# Side-chain changes in a minibinder against a DUF3575 protein

The target is a DUF3575 domain-containing protein from Flavobacterium.

Target sequence: MKKIPLTLVFVILFCSNFFAQENSGFYFKSVSAGIGIVDGSKLSGGMNFNADGTLAYNQNLFSLSLTSGSDLNLIGDANRNFFTADVLYGREFSITRVFKIEAHAGIGYFHENYKNYETDFQEKDESSIGIPIKVKALFYITDHFAMGFNPNVNFNSVETIYSGNLIFQYNFGK

Starting binder sequence: DEEEEIDEELREIAIKFFKDFLDALKEYLERVKEIEEDSDGDDKEEVAKKLREAFVKFRNKYVGILSKRAKEAIEVLASN

The predicted pose of the binder on its target:
């Protein structure tokens, strides 16, 4: 049968136990997904996909965010792909009933794969702790469903990654 | 009422942004596919240059879409 990563199982179980202990204060606020462009100091432009889930406690937002991106250089001189897994703290600012801004910052894991097709398929994998900053400019189409713009930056020792995404978000607790 | 009309104007701006963004992204991805299909692999540095140029063109279009739709949203909010 397929092997399930023990790290993923442990993270899920640990988070579940934590929420059971504080079940009166936390609630699942939202899930979101985004797609758009990415650029960096080494990665020479491409696209990325992001998904996140957010829990709320009073005015405090706590998110888990996953991102995957690529320069799409599949037959050129080299190809770069990256992945992030981030935990973020944030706040929501309601500008109007329809327009809201979320600002988030946190810490995460950044991993980048580099393939050089010109030098015997040299391949390099680099990992770093990252500092993600994420902003969402959200327009609520309904009371629960929003769409908008999501700029991001990830500061890490491999390279700084900038992205700008179209984002969809569904809010459960509103 | 007047607040409902403002809400609907903001929603229409968001939908227009969504459509504009997806159209621009589609153009970018089609250009990437064209570059990689037409380049048979003769000059890998030239392929990389074309891919960067496609990205810059998309980035510029994306900034223009953002600027236009942000201006519209600000004007709606300022008009109350």
């Amino acid at each position: 049968m397929k092997k399930i990563p023990l790290t993923l199982v442990f993270v899920i179980l640990f988070c579940s136990n934590f929420f059971a202990q504080e079940n009166s204060g936390f609630y699942f606020k939202s899930v979101s997904a985004g797609i758009g462009i990415v650029d960096g100091s080494k990665l020479s432009g491409g696209m990325n996909f992001n998904a996140d889930g957010t829990l709320a406690y009073n005015q405090n937002l706590f998110s888990l965010s996953l991102t995957s991106g690529s320069d799409l250089n599949l037959i050129g001189d080299a190809n770069r792909n990256f992945f992030t897994a981030d935990v973020l703290y944030g706040r929501e600012f309601s500008i109007t009933r329809v327009f809201k801004i979320e600002a988030h910052a946190g810490i995460g894991y950044f991993h980048e794969n580099y393939k050089n097709y010109e030098t015997d398929f040299q391949e390099k994998d680099e990992s770093s702790i990252g500092i993600p900053i994420k902003v969402k400019a959200l327009f609520y189409i309904t009371d629960h469903f929003a769409m908008g713009f999501n700029p991001n930056v990830n500061f890490n020792s491999v390279e700084t990654i900038y992205s700008g995404n179209l984002i969809f978000q569904y809010n459960f607790g509103k | 009422d007047e607040e409902e009309e403002i809400d609907e104007e903001l929603r229409e701006i968001a939908i227009k942004f969504f459509k504009d963004f997806l159209d621009a992204l589609k153009e970018y991805l089609e250009r990437v596919k064209e570059i990689e299909e037409d380049s048979d692999g003769d000059d890998k540095e030239e392929v990389a240059k074309k891919l960067r140029e496609a990205f810059v063109k998309f980035r510029n279009k994306y900034v223009g879409i953002l600027s236009k739709r942000a201006k519209e949203a600000i004007e709606v909010l300022a008009s109350n």

Every structure and every verdict on binding comes from computational prediction, not measurement.

## Round 1: F18->Y and F21->W

Making F18->Y and F21->W in helix 1 of the starting design, the first template, leaves predicted affinity about level. Y18 gives up target F168 but hydrogen-bonds to the target backbone at G148 and I167, perhaps an even trade. W21 rests on target L166, as phenylalanine does. Neither change is kept.

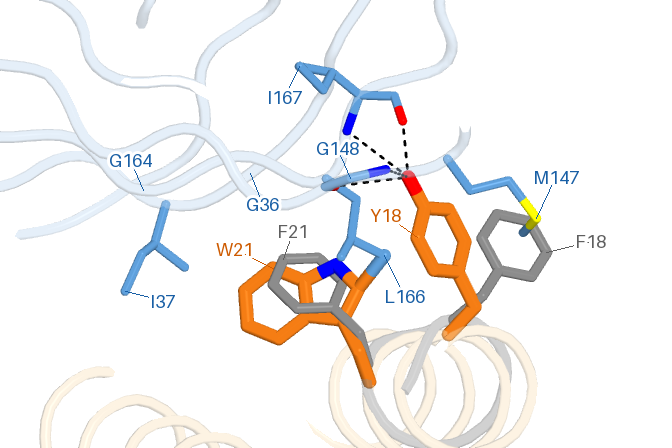
F18->Y and F21->W, with old side chains gray, new ones orange, and target residues, including M147, G148, L166 and I167, blue. Dashes in these pictures mark polar contacts in a single prediction; a bond that most other predictions lack is treated as absent in the text.

## Round 2: L22->R and L25->V

With L22->R and L25->V in helix 1, the design matches the template in silico and is set aside. Arginine loses leucine's hydrophobic contact with target L166, while the shorter V25 meets target M47 instead of I35. Binder F58 also reaches M47, which may compensate.

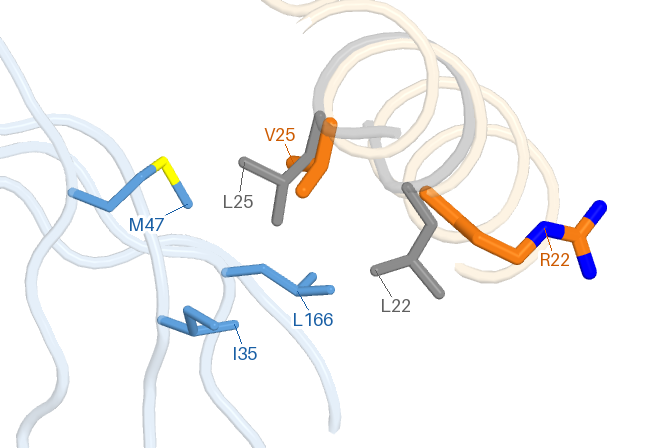
L22->R and L25->V beside target I35, M47 and L166.

## Round 3: Y28->F and L66->V

The pair Y28->F and L66->V is predicted to impair binding and is dropped. Either ring at binder position 28 only grazes the target, and V66 in helix 2 still meets target F149. Elsewhere, binder V32 and E36 lose target loop residues L72 and L74, a possible cost attributable to neither change alone.

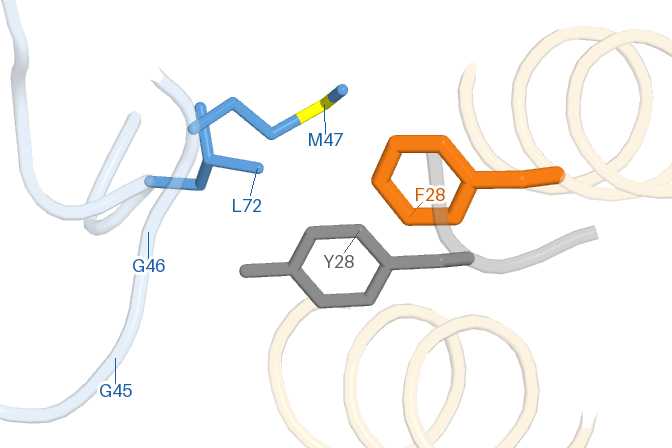
Y28->F near target G45, G46, M47 and L72.

## Round 4: D7->N and V47->T

D7->N and V47->T make little difference by the score, so the template stands. Neutral N7 in helix 1 trades a salt bridge with target R97 for a hydrogen bond to target T96. Binder E4 now pairs with R97, plausibly covering the loss. T47, similar in shape to valine, stays against target G76.

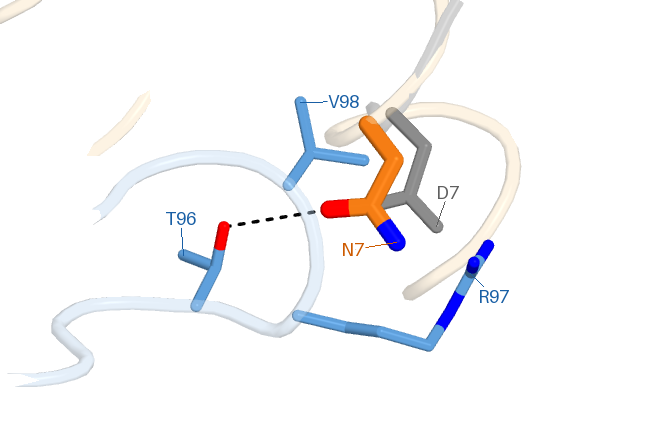
D7->N beside target T96, R97 and V98.

## Round 5: D7->R and E36->Y

Predicted affinity is essentially unchanged by D7->R and E36->Y, and neither is adopted. The long, positive R7 leaves target R97 for a salt bridge with target D143 and hydrogen bonds to the nearby backbone. Y36 keeps target I75 but loses glutamate's hydrogen bond to the L74 backbone. Gains and losses may cancel.

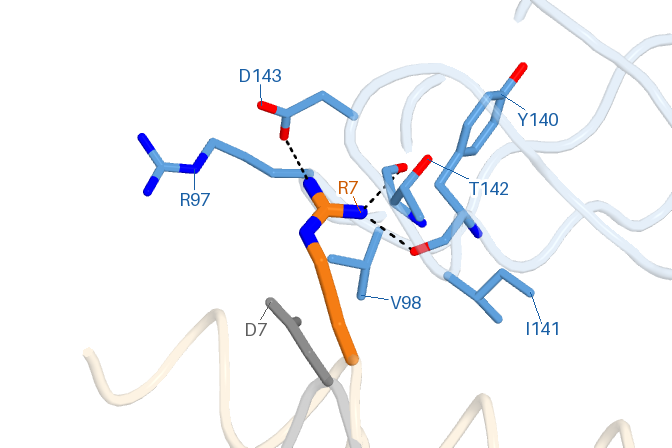
D7->R among target R97, V98 and Y140 to D143, with the old binder superimposed on the new pose.

## Round 6: D7->N and E36->L

Combining D7->N with E36->L underperforms in silico, leaving the template in place. N7 again loses its salt bridge, now without bonding to target T96, and leucine's side chain cannot hydrogen-bond to target L74. Round 4 casts suspicion on L36, although Y36 lacks the same bond in round 5, so that loss is an incomplete explanation.

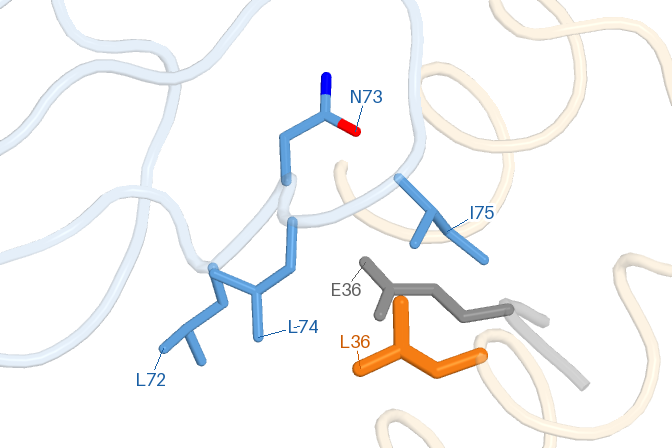
E36->L beside target L72, N73, L74 and I75.

## Round 7: R31->E and R52->D

R31->E and R52->D are predicted to diminish binding sharply and are discarded. The binder can no longer be placed reliably. In the template, R31 has no lasting target partner, whereas R52 in helix 2 pairs with target D39. An aspartate there would probably turn attraction into repulsion.

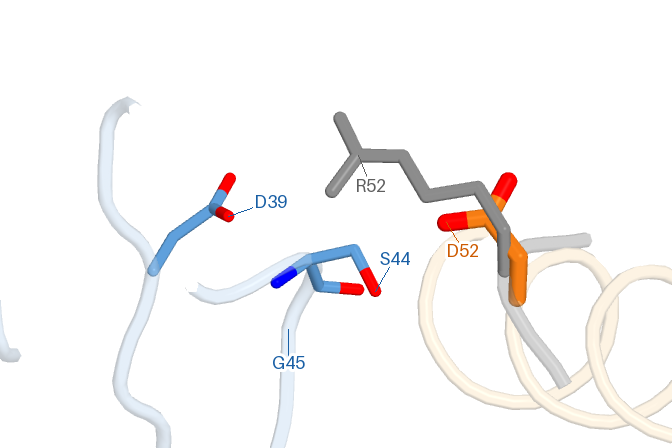
R52->D near target D39, S44 and G45.

## Round 8: D42->V and Y62->F

The design with D42->V and Y62->F outperforms the template in silico and replaces it. Binder position 42, in the loop between the helices, makes no steady target contact in either form. F62, lacking the hydroxyl, retains target F149 but loses I37 and G164. A less polar ring may suit this hydrophobic patch, though the contacts do not explain the gain.

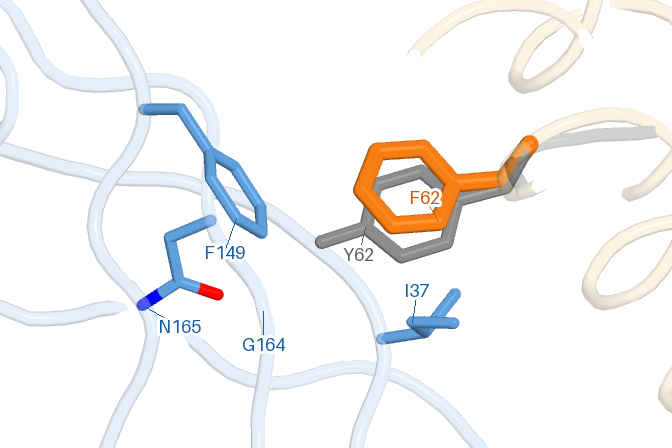
Y62->F among target I37, F149, G164 and N165.

## Round 9: A48->Q and A73->T

Predicted affinity is higher with A48->Q and A73->T, both in helix 2, and both are carried forward. Q48, like alanine, only brushes target N73 and D77. The larger T73 reaches target F99 and F139, where alanine has no stable contact. This added packing is a plausible cause, though neither change is tested alone.

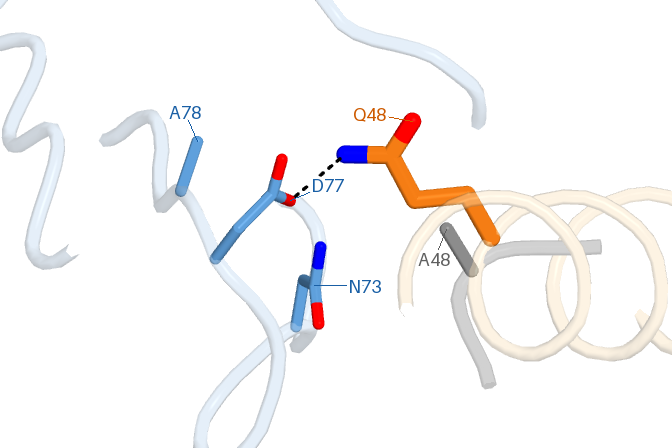
A48->Q near target N73, D77 and A78.

## Round 10: S39->G and R59->E

S39->G with R59->E is far inferior by the score and is rejected. No dependable bound arrangement emerges. The template's loop residue S39 only skims target I75, but R59 lies against target I37 and pairs with D39. As in round 7, an acid facing D39 is the likely problem.

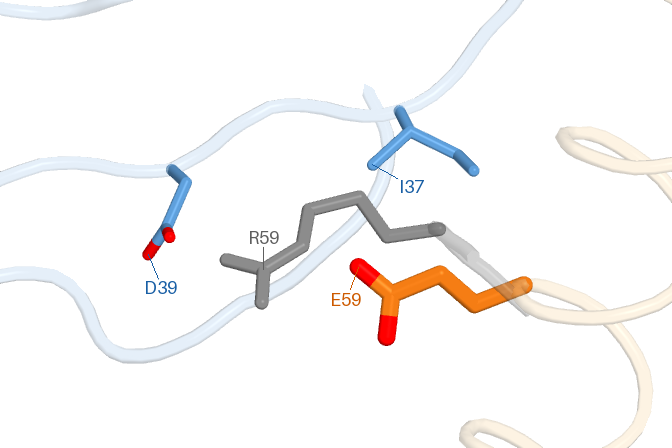
R59->E beside target I37 and D39.

## Round 11: F18->T and L66->M

Together, F18->T and L66->M are predicted to boost binding, giving a new template. T18 keeps the ring's target partners, M147, L166 and F168, and flexible M66 keeps target F149. Binder F21 and L25 gain contact with target N165 and I35, respectively, suggesting that less bulk at position 18 lets helix 1 settle against the strands.

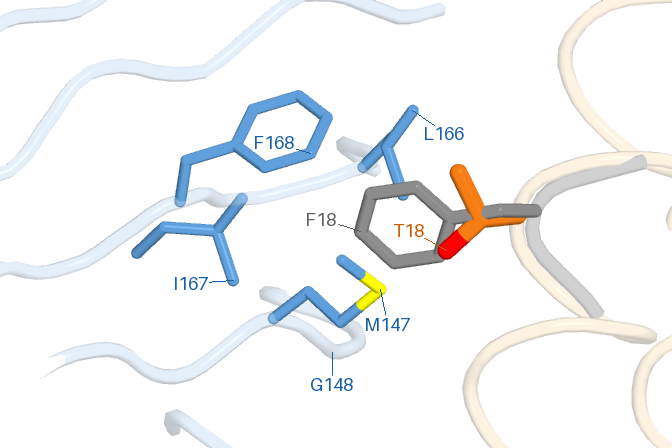
F18->T against target M147, L166 and F168.

## Round 12: D1->S and I15->L

Introducing D1->S and I15->L has no clear effect on predicted affinity, and the template is retained. The binder's first residue remains without a steady partner. L15 meets target M147 more fully than isoleucine does, apparently to little benefit.

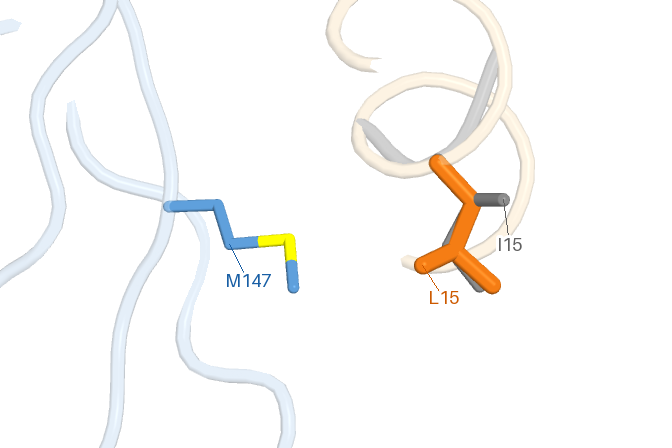
I15->L beside target M147.

## Round 13: T18->F and E30->D

Predicted affinity is much lower after T18->F and E30->D, so both are dropped. Binder position 30 engages the target with neither acid. F18 touches the same residues as threonine, but binder F21, L22 and L25 lose target N165, L166 and I35, respectively, as though the ring props the helix away.

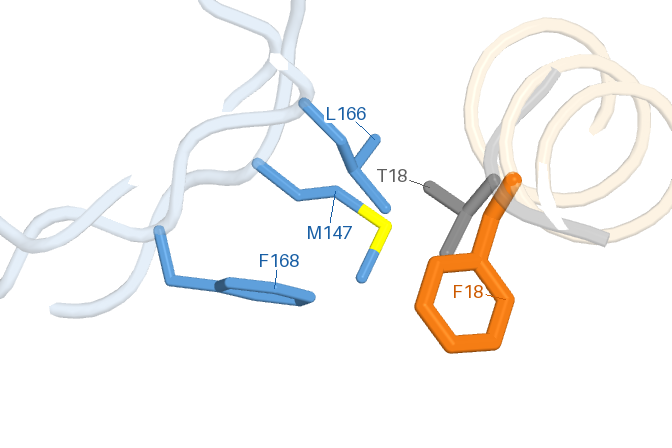
T18->F against target M147, L166 and F168.

## Round 14: T18->F and F55->Y

Pairing T18->F with F55->Y is predicted to impair binding severely, and the template stays. Y55 in helix 2 loses packing against target V38 and D39 but hydrogen-bonds to the V38 backbone. F18 keeps threonine's partners, yet binder F21 again loses target N165, pointing to the change shared with round 13.

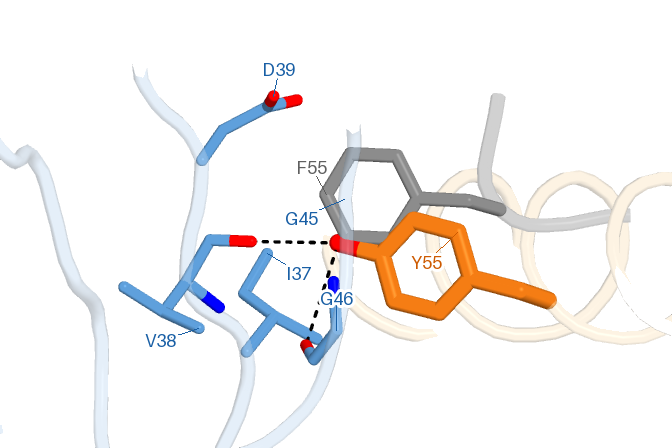
F55->Y among target I37, V38, D39, G45 and G46.

## Round 15: F55->Y and M66->V

The variant carrying F55->Y and M66->V ties with the template in silico and is not adopted. Y55 keeps most of phenylalanine's packing and hydrogen-bonds to target D39, while V66 still touches target F149. Tyrosine thus seems tolerable, further implicating F18 in round 14.

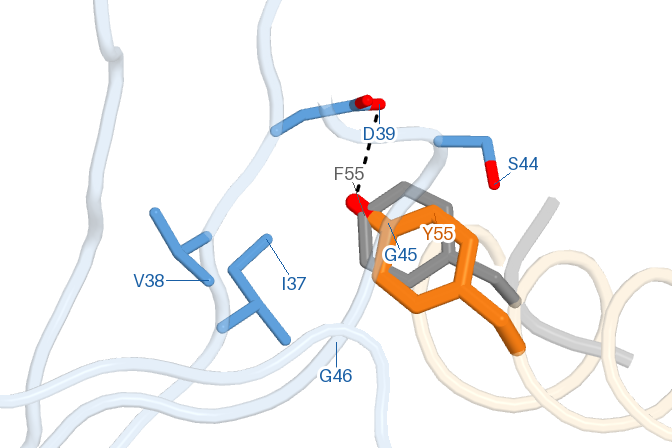
F55->Y with target I37 to D39 and S44 to G46.

## Round 16: A14->G and T18->F

A14->G and T18->F underperform by a wide margin in silico and are discarded. Glycine removes the methyl group resting on target F139 and may destabilize helix 1. F18 once more keeps the same partners, so its recurring penalty may reflect a poorer fit.

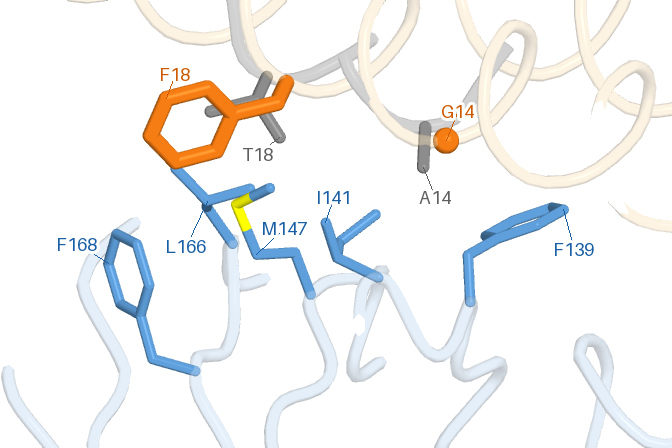
A14->G and T18->F near target F139, I141, M147, L166 and F168.

## Round 17: E12->Q and V47->T

By the score, E12->Q with V47->T is on a par with the template, which is kept. Neither residue at binder position 12 holds the target, and T47 loses only a glancing contact with target G76, so both positions appear peripheral here.

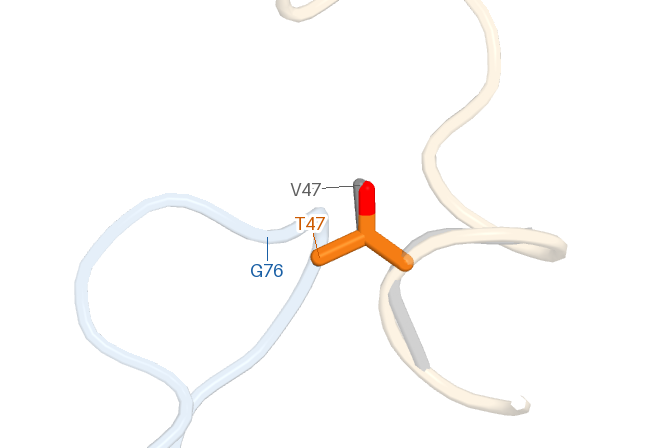
V47->T near target G76.

## The final design and the target's preferences

The best design comes from round 11 and carries F18->T, D42->V, A48->Q, Y62->F, L66->M and A73->T. Its predicted affinity is far higher than the starting design's.

Final sequence: DEEEEIDEELREIAIKFTKDFLDALKEYLERVKEIEEDSDGVDKEEVQKKLREAFVKFRNKFVGIMSKRAKETIEVLASN

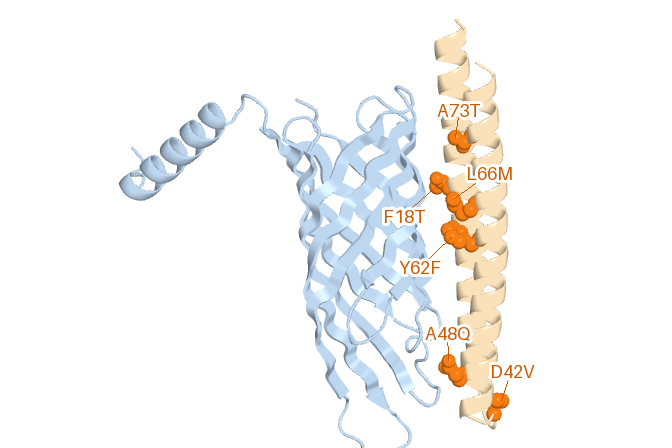
The final complex, with the target pale blue, the binder pale orange and side chains that differ from the start as orange spheres.

The predictions favor a largely hydrophobic face laid across the target's strands. Binder F17, F21 and L25 cover target F149, L166 and I35, while binder F55, F58, F62 and M66 cover target I37 and F149. Binder L10, A14, T73 and L77 gather around target F99 and F139. Threonine appears preferable to phenylalanine at binder position 18, and positions 55 and 66 seem to accept tyrosine and valine together, although every such inference rests on paired changes.

Around this face, the predictions favor positive side chains at binder positions 52 and 59, opposite target D39. Binder R11 and E36 supply hydrogen bonds to the target backbone, and the acids facing target R97 seem more negotiable. The changes most worth avoiding are acidic residues at binder position 52 or 59 and a return to phenylalanine at 18.